User: What surface of the target, a Rhodobacterales gamma-glutamyl kinase, does this antibody Fv cover?
Target: MLLFWDARLVFLATPKTGTHALESALGDVADIAFRHPPTVKHMGYAWSNRVMPRIVGQKEWTGFRTVAVMREPLSWLGSWYRYRRRNDLQGQSNSTRDMNFSRFLRGYLADPQPPYARLGRQWKFLRTEDGRVGIDYLFPYERFEELVAFLENRLDRKITLERQNVSPEAPLEVDPELAAPLAAQLEKDFRLYDALISGGDWKNI
Starting Fv: VH: EVQLQQSGAELVRAGSSVKMSCKASGYDFTKYSMNWVKQRPGQGLEWIGYIYPGRDITKYNEKFKGKTTLTVDKSSSTAYMQLRSLTSEDSAVYFCARRFIGYSPNALDYWGQGTTLTVSS VL: DIQMTQTTSSLSASLGDRVTISCRASQDIEKRLNWYQQKPDGTVSLLIYYTSYLQSGVPSRFSGSGSGTDYSLTISNLEQEDIATYFCQQAYKLPLTFGGGTKLEIK

Folding the sequences together gives this model.
């Protein structure tokens, strides 16, 4: 999370949506920055809406607007799959080194999820407790320049993003039989993303 | 330089169908929605709907549902609009326009030159 | 649907004048308002987006302002090339809706 007091903005760092580059560029500009632990760094809307009134005051908090990024849901899972292939996880239960993308996705769909696919959902990060979209300004990862232009305008400063190292490359081929179960499991995620990317009424899905 | 080149003027009989085109160049056609707008003579602008080529998502103004079909050919970066069961009320200039989505969602930042449709009875 | 009203359908002014075109929304649109120019040849272009931001290549004599339901486009130092019809458009909710237009003529 990055909070900008004068701009009345709170940036919520959706995991695996390129937020590290923004945190590097804007961390010293933010008036509040949550860096650790990962659960606090990546607080979703619902938790932020409960916690932040106690930190900055209830009246002050109602004046803030939330900003977040959403990634295409399969690409988001692909980013987790590639990220967990890294060498420092080799031999650990949360590593994806020994599997292809389709096996990872079967684990994600399983109940209970195995450690290598024990992940949340972008929808849960972005929603209110009562199942509405909590975000005021939502941007697609696939057009990240739109978020940068927004922040440059609202913060009245130029933002230069450094290229971050990408996760290890790996094929992201999906067995056709997984399409329907993934669409069902991620129905809210796909519905929100399709409205966002096409310019529909994503706020009111 | 973004350019939207629309097909030529159409003269058609009432009750028939017409399909007009909008060829895009100068940007990634699959990253932006293509919108369609109607302008009747001496009247304002009406939004018809959009198609997002990247995922084949369509959205229609309810007023034009059943009248219009939006399609794309990604290989040629061309959007199409078909109008069916034509009446004199369909006589208008039809524009295609690209949609800028950032923090100003639904801004139509580049427009085609328009296609004039005349429906004869 | 959100209705957009431009009460002035036609406006006459002299070269060098400052003109203001008004637009009203039927509800709060949170500054999600765009302005378009249609030249006499029928060509349409974006002038201003999100109330006050100029599209690339638009002269600085164009400006926009407003909030809530009430918005305006201002042209300072009117030039011959500014003869056009000006439309506002709300970007708050689908369906996108336009004002009826304001035709600007030179005296």
């Amino acid at each position: 999370m990055l909070l900008f007091w004068d701009a009345r903005l709170v940036f919520l760092a959706t995991p695996k949506t390129g937020t590290h580059a923004l945190e590097s560029a804007l961390g010293d500009v933010a008036d509040i920055a949550f860096r650790h632990p990962p659960t606090v760094k990546h607080m979703g809307y619902a938790w932020s809406n409960r916690v932040m009134p106690r930190i900055v005051g209830q009246k002050e908090w109602t004046g803030f607007r939330t900003v977040a990024v959403m990634r295409e849901p399969l690409s988001w899972l692909g980013s987790w799959y590639r990220y967990r292939r890294r060498n420092d996880l080799q031999g650990q239960s949360n590593s994806t080194r020994d599997m292809n993308f389709s096996r990872f996705l079967r684990g994600y769909l399983a109940d209970p999820q195995p450690p290598y696919a024990r992940l949340g959902r972008q929808w849960k990060f972005l929603r209110t407790e009562d199942g509405r979209v909590g975000i005021d300004y939502l941007f697609p990862y696939e057009r990240f320049e739109e978020l940068v232009a927004f922040l440059e305008n609202r913060l009245d400063r130029k933002i230069t993003l450094e290229r971050q190292n990408v996760s290890p490359e790996a094929p992201l081929e999906v067995d056709p039989e997984l399409a329907a179960p993934l669409a069902a499991q991620l129905e809210k995620d796909f519905r929100l993303y399709d409205a966002l990317i096409s310019g529909g009424d994503w706020k009111n899905i | 330089e973004v350019q939207l080149q629309q097909s030529g003027a159409e003269l058609v009989r009432a009750g028939s169908s017409v399909k007009m085109s909008c060829k895009a160049s100068g940007y990634d056609f699959t990253k932006y929605s293509m919108n369609w707008v109607k302008q009747r003579p001496g009247q304002g602008l009406e939004w018809i709907g959009y198609i997002y080529p990247g995922r084949d998502i369509t959205k229609y103004n309810e007023k034009f549902k059943g009248k219009t079909t939006l399609t794309v050919d990604k290989s040629s970066s061309t959007a199409y609009m078909q109008l069916r069961s034509l009446t004199s009320e369909d006589s208008a200039v039809y524009f295609c326009a690209r949609r800028f989505i950032g923090y100003s969602p639904n801004a139509l930042d580049y427009w085609g030159q328009g296609t004039t449709l005349t429906v004869s009875s | 649907d959100i209705q957009m009203t431009q009460t002035t359908s036609s406006l006459s002014a002299s070269l060098g004048d400052r003109v203001t075109i008004s637009c009203r929304a039927s509800q709060d649109i949170e500054k999600r308002l765009n302005w378009y120019q249609q030249k006499p040849d029928g060509t349409v272009s974006l002038l201003i987006y999100y109330t006050s931001y100029l599209q690339s290549g638009v002269p600085s004599r164009f400006s926009g302002s407003g909030s809530g339901t009430d918005y305006s486009l201002t042209i300072s130092n009117l030039e011959q090339e500014d003869i056009a019809t000006y439309f506002c458009q709300q970007a708050y909710k689908l369906p996108l809706t336009f004002g009826g237009g304001t035709k600007l003529e030179i005296k």

Reply: It covers helical residues around Phe150 and Ser198, plus loops carrying Arg143 and Gly199. All structures and outcomes here come from computation, not measurement. Numbering is sequential along each chain, and residues without VH or VL are the target's.

User: Are aspartate in place of VH Ser33 and serine in place of VH Gly102 likely to make the binder stickier?

Reply: No, likely far less sticky, with no reliable pose. VH Ser33 hydrogen-bonds to the Ser198 backbone, while VH Gly102 only grazes Phe139 and Glu146. A charge may fit poorly against that backbone.

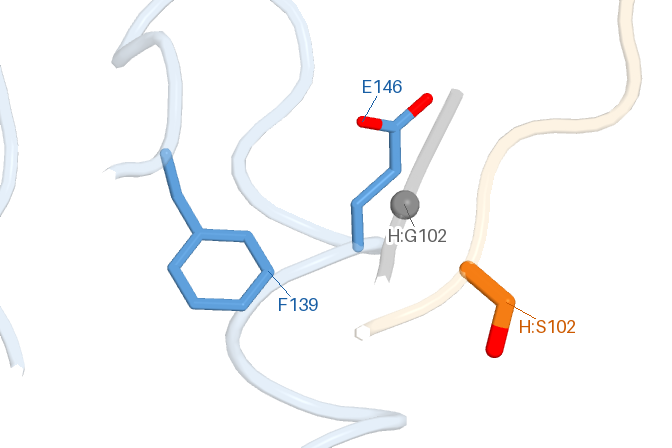
Serine in place of VH Gly102, overlaid on the earlier pose near Phe139 and Glu146, with old side chains gray, new orange and target residues blue. Here and below, any dashes link polar atoms that lie close in one sampled model; a bond that most other predictions lack is treated as absent in the text.

User: True or false: binding weakens with valine in place of VH Lys31, tryptophan in place of both VH Tyr50 and VL Tyr50, and lysine in place of VH Arg99.

Reply: True, predicted binding is far weaker, and placement is uncertain. VH Tyr50 normally hydrogen-bonds to Ser198 and the Gly200 backbone. Tryptophan lacks its hydroxyl, though any of the mutations could contribute.

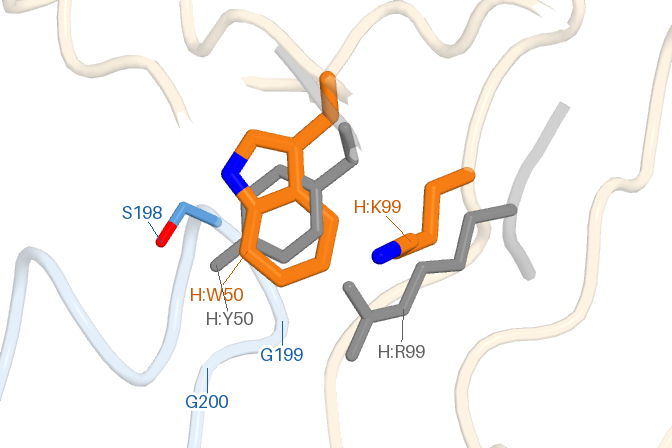
Tryptophan in place of VH Tyr50 and lysine in place of VH Arg99, with Ser198, Gly199 and Gly200.

User: I only have budget for improvements. Does glycine in place of VH Lys31, with histidine in place of VH Tyr50, qualify?

Reply: It doesn't; predicted binding plummets, leaving no dependable pose. VH Lys31 bonds to Arg143 through its backbone, which glycine retains, so the shorter histidine's reach is the likelier problem.

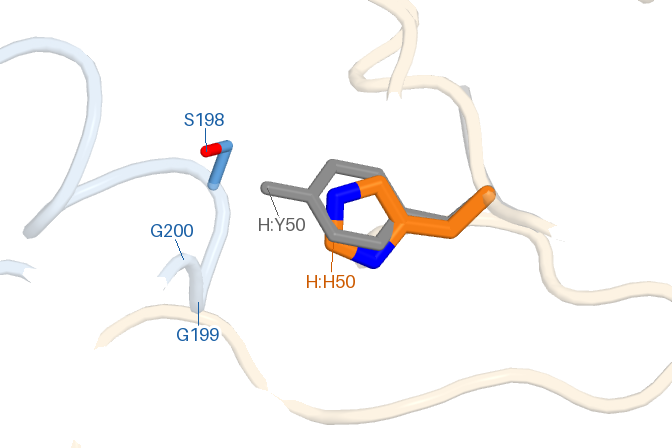
Histidine in place of VH Tyr50, overlaid on the earlier pose beside Ser198, Gly199 and Gly200.

User: Will binding be worse with asparagine in place of VH Lys31, lysine in place of VH Arg55, leucine in place of VH Arg99 and alanine in place of VH Tyr103?

Reply: No, it is predicted to be better, making this the baseline. VH Asn31 adds packing on Arg143 and a hydrogen bond to the Glu142 backbone. VH Lys55 keeps the salt bridges to Glu72 and Asp194. VH Leu99 and VH Ala103 touch less than their predecessors, but VH Ile101 now meets Ile197 and VH Asn106 meets Gly199. Smaller side chains may let CDR-H3 settle, though no mutation is isolated.

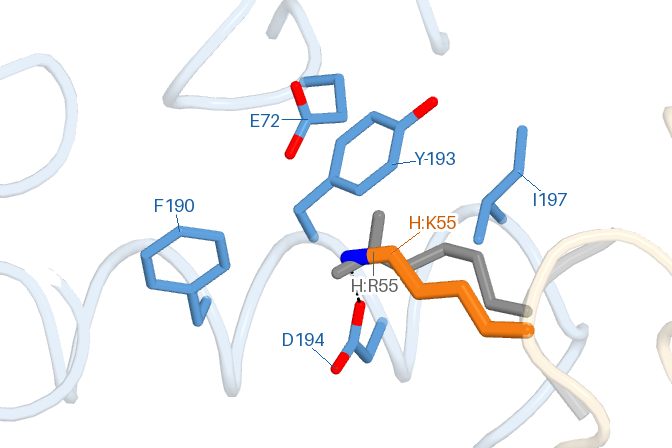
Lysine in place of VH Arg55, with Glu72, Tyr193 and Asp194.

User: Is binding preserved with serine in place of VH Asn31, alanine in place of VH Tyr32, leucine in place of VH Tyr50 and proline in place of VH Ala103?

Reply: No, modelled binding is greatly reduced, without a trustworthy pose. VH Tyr32 lies against Arg143 and hydrogen-bonds to Glu145. Removing it alongside VH Tyr50 plausibly strips two anchors.

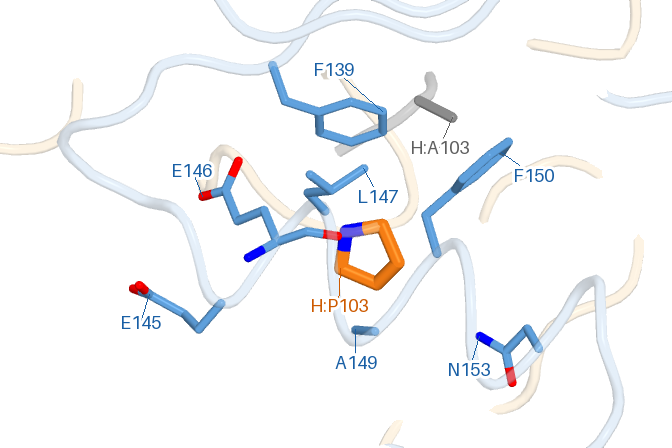
Proline in place of VH Ala103, overlaid on the earlier pose near Phe139 and Phe150.

User: Quick question: do alanine in place of VH Ser33, glycine in place of VL Arg32, phenylalanine in place of VL Tyr53 and arginine in place of VL Leu94 improve binding?

Reply: No, expected binding is much worse, and the pose is unresolved. Glycine removes a positive charge near Lys203, but the hydroxyls at the Ser198 backbone and Arg154 also go, as does leucine's packing on Asp201. Those losses may dominate.

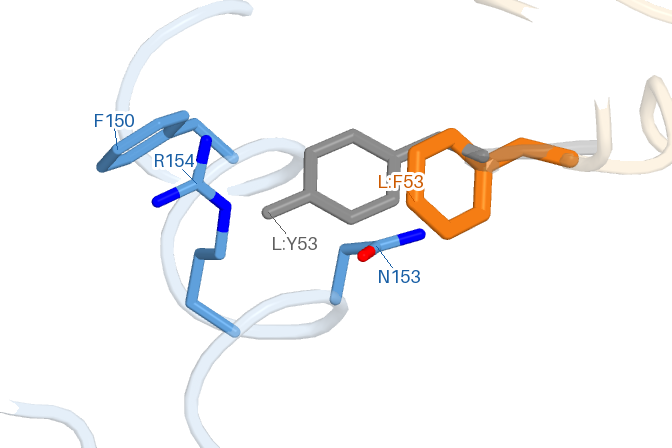
Phenylalanine in place of VL Tyr53, with Phe150, Asn153 and Arg154.

User: Is the binder likely stickier with glycine in place of VH Asn31, valine in place of VH Ile101, serine in place of VH Gly102 and proline in place of VH Ala103?

Reply: No, likely less sticky. The serine and proline add packing, including on Phe139. However, glycine keeps only the backbone bond to Arg143, and valine loses Leu196 and Ile197, suggesting that isoleucine's hydrophobic reach matters.

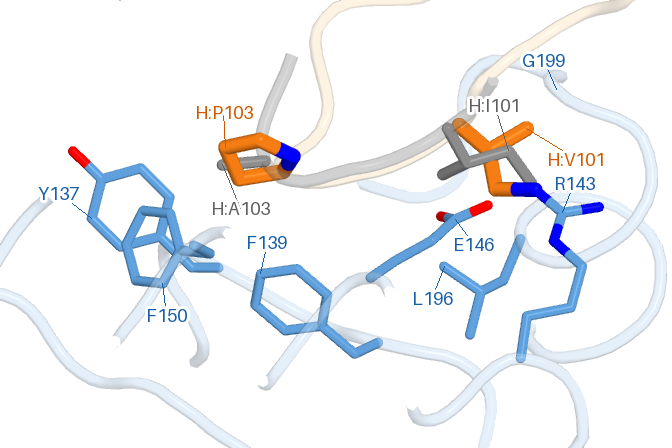
Valine in place of VH Ile101 and proline in place of VH Ala103, with Tyr137, Phe139, Arg143, Phe150 and Leu196.

User: True or false: arginine in place of VH Tyr32, with alanine in place of VL Lys93, binds less tightly than the baseline.

Reply: True, as modelled. Arginine gains a salt bridge to Glu146 but gives up tyrosine's contacts and sits near the positive Arg143. VH Phe100 also loses its packing on Glu146. VL position 93 merely brushes Asp201 either way, so arginine is the likelier cause.

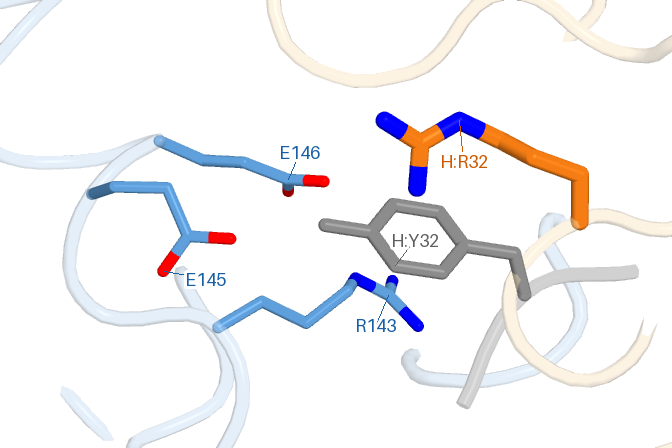
Arginine in place of VH Tyr32, with Arg143, Glu145 and Glu146.

User: Does my budget cover asparagine in place of VH Tyr50, threonine in place of VH Leu99, tryptophan in place of VH Phe100 and arginine in place of VL Tyr53?

Reply: It doesn't; computed binding falls steeply, with no settled pose. Asparagine probably cannot span Ser198 to Gly200, and arginine would face Arg154, tyrosine's former hydrogen-bond partner.

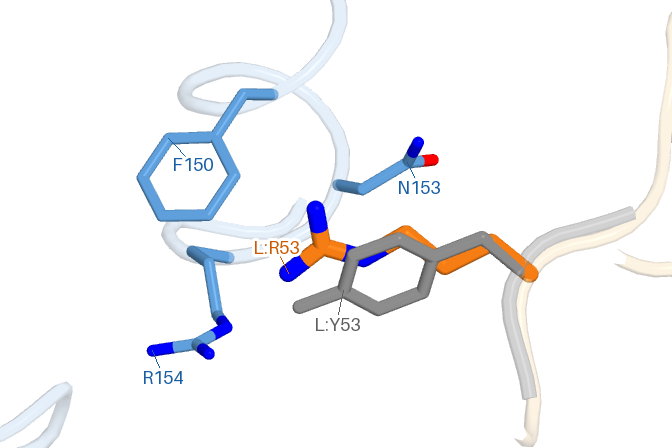
Arginine in place of VL Tyr53, overlaid on the earlier pose by Phe150, Asn153 and Arg154.

User: Will binding be worse with isoleucine in place of VH Ser33, arginine in place of VH Lys55, proline in place of VH Ile101 and aspartate in place of VL Tyr53?

Reply: Yes, far worse in the prediction, which cannot place it reliably. Isoleucine cannot make serine's hydrogen bond, proline may distort the loop at Leu196 and Ile197, and aspartate offers no ring to Asn153.

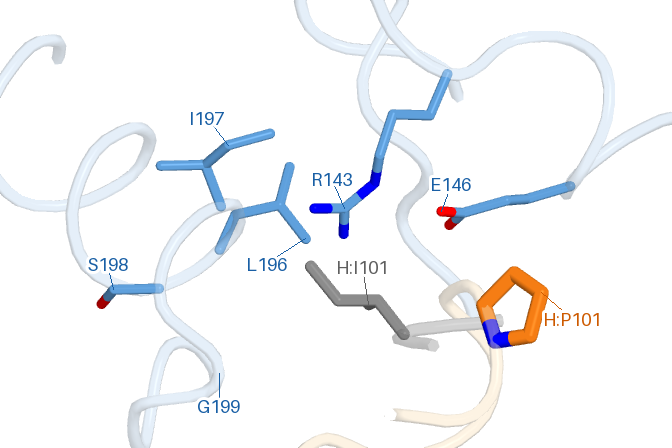
Proline in place of VH Ile101, with Arg143, Leu196 and Ile197.

User: Is binding preserved with leucine in place of VH Ser33 and arginine in place of VH Lys55?

Reply: No, predicted binding drops sharply, and no convincing pose emerges. Arginine already forms both salt bridges in the starting design, which points to leucine crowding the Ser198 backbone or lacking serine's hydroxyl.

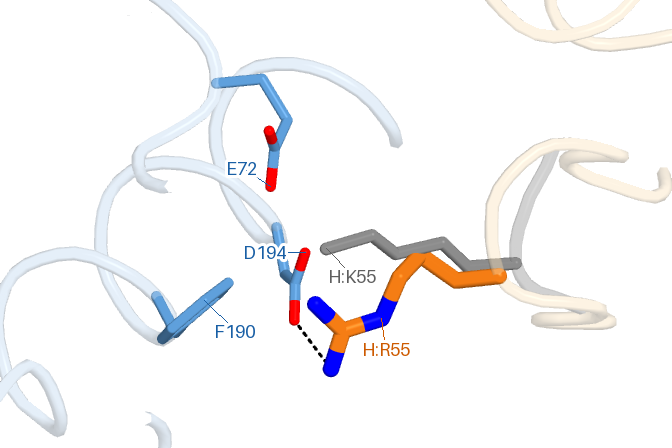
Arginine in place of VH Lys55, with Glu72, Phe190 and Asp194.

User: Does binding improve with lysine in place of VH Asn31 and arginine in place of each of VH Lys55, VH Ala103 and VL Tyr53?

Reply: No, it is predicted to bind worse. The first two mutations keep their contacts. VH Arg103 leaves Phe150 without finding a stable partner, VL Arg53 approaches Arg154, and VH Tyr32 loses its bond to Glu145. Positive charge seems ill suited around Phe150 and Arg154.

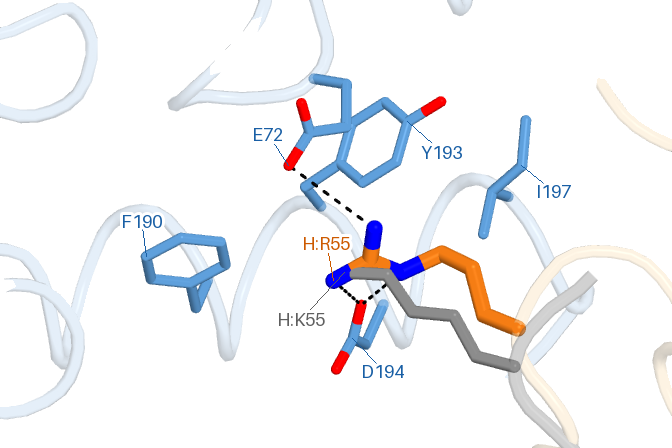
Arginine in place of VH Lys55, with Glu72, Tyr193 and Asp194.

User: Are leucine in place of VH Tyr52 and phenylalanine in place of VL Tyr50 likely to make it stickier?

Reply: Yes, likely stickier, and both carry into the baseline. Leucine still packs on Ile197 and Ser198. Phenylalanine stays against Tyr137, giving up hydrogen bonds to it and Arg154. VL Tyr53 gains Phe150, while VH Lys55 packs on Asp194 but loses Glu72. Nonpolar side chains appear sufficient at both mutated sites, though these mixed changes don't clearly explain the gain.

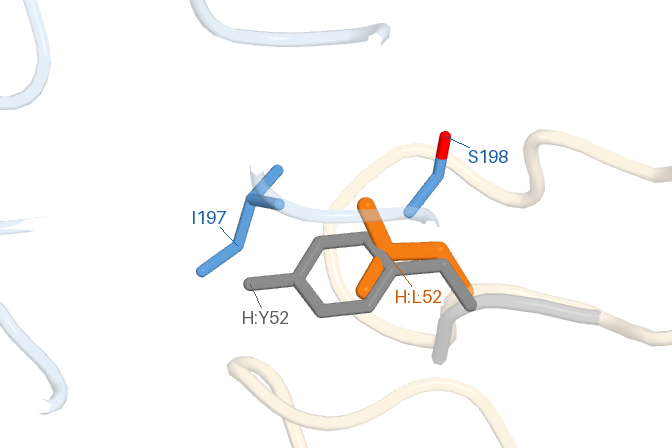
Leucine in place of VH Tyr52, with Ile197 and Ser198.

User: True or false: binding weakens with phenylalanine in place of both VH Tyr32 and VL Tyr49, serine in place of VH Tyr50 and isoleucine in place of VH Leu52.

Reply: True, expected binding is far weaker, with placement in doubt. The phenylalanines cannot hydrogen-bond to Glu145 and Asn153, and serine probably falls short of Gly200.

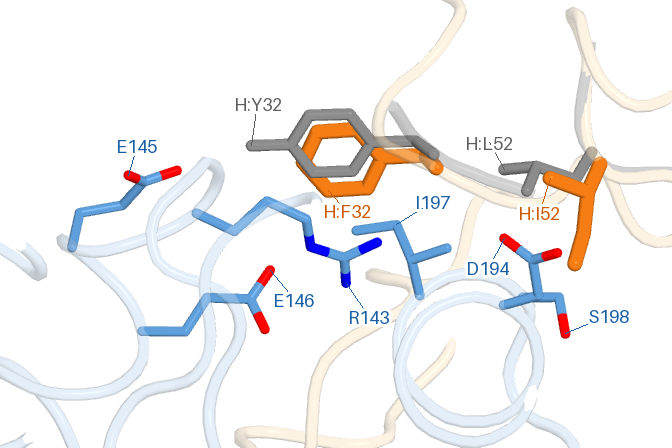
Phenylalanine in place of VH Tyr32 and isoleucine in place of VH Leu52, overlaid on the earlier pose near Arg143, Glu145, Ile197 and Ser198.

User: Does phenylalanine in place of VH Tyr50, with tryptophan in place of VH Lys55, qualify for my budget?

Reply: It doesn't; modelled binding collapses, with no credible pose. Phenylalanine lacks the hydroxyl for Ser198 and Gly200, and tryptophan cannot form the Asp194 salt bridge. Either loss could be responsible.

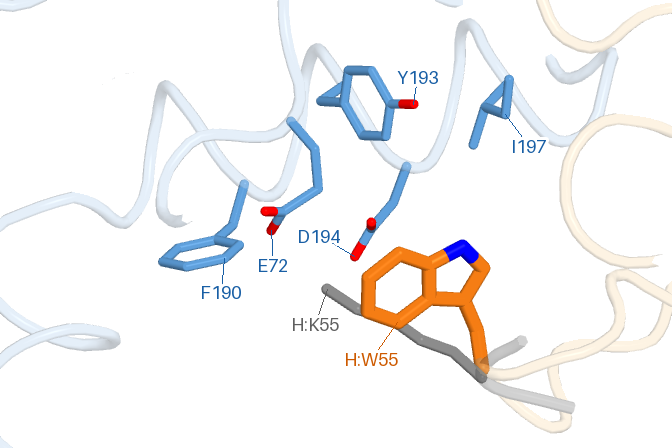
Tryptophan in place of VH Lys55, overlaid on the earlier pose near Glu72, Tyr193 and Asp194.

User: Will binding be worse with tryptophan in place of VH Tyr32 and aspartate in place of VH Asn106?

Reply: Yes, predicted to be much worse, with no clear pose. Tryptophan may not fit between Arg143 and Glu145, and aspartate lacks the amide that probably donates asparagine's hydrogen bond to the Gly199 backbone.

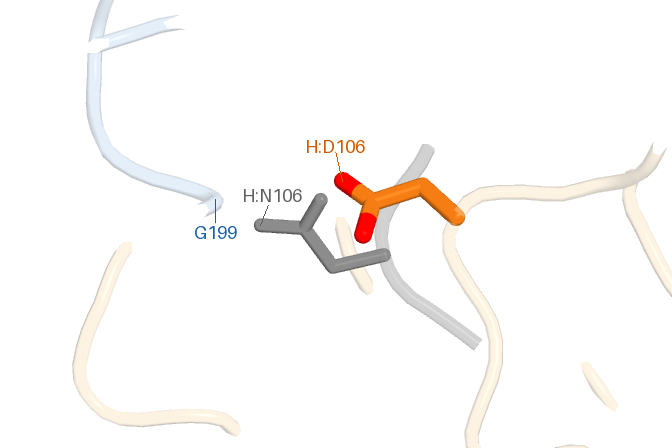
Aspartate in place of VH Asn106, overlaid on the earlier pose beside Gly199.

User: Which design comes out best?

Reply: The baseline with VH Asn31, VH Leu52, VH Lys55, VH Leu99, VH Ala103 and VL Phe50. It is predicted to bind better than the start, with a confidently modelled interface.
Final Fv: VH: EVQLQQSGAELVRAGSSVKMSCKASGYDFTNYSMNWVKQRPGQGLEWIGYILPGKDITKYNEKFKGKTTLTVDKSSSTAYMQLRSLTSEDSAVYFCARLFIGASPNALDYWGQGTTLTVSS VL: DIQMTQTTSSLSASLGDRVTISCRASQDIEKRLNWYQQKPDGTVSLLIYFTSYLQSGVPSRFSGSGSGTDYSLTISNLEQEDIATYFCQQAYKLPLTFGGGTKLEIK

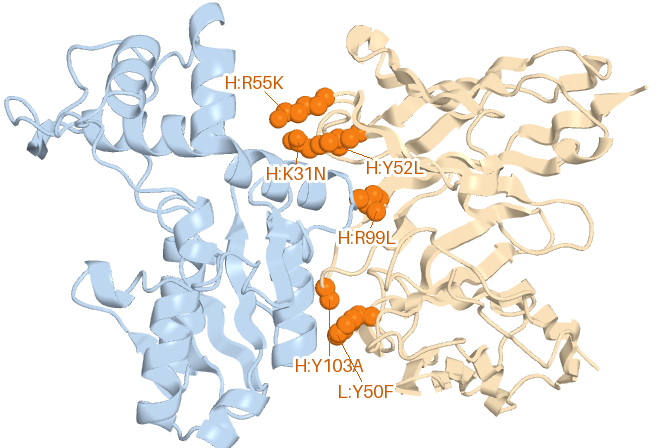
The final complex, target pale blue and binder pale orange, with side chains that differ from the start as orange spheres.

User: What does this target want from a binder?

Reply: The predictions favor hydrogen bonds along Ser198 to Gly200, from VH Ser33, VH Tyr50 and VH Asn106. Every variant replacing one of these loses its pose, though always alongside other mutations. They also favor VH Tyr32 at Arg143 and Glu145, a positive VH residue 55 at Asp194, and hydrophobic VH Ile101 and VH Leu52 around Ile197. A small VH residue 103 and aromatic VL Tyr53 suit Phe150, while VL Phe50 suits Tyr137.

They argue against bulk at VH position 33, removing the anchoring hydroxyls, and arginine at VH position 32, VH position 103 or VL position 53.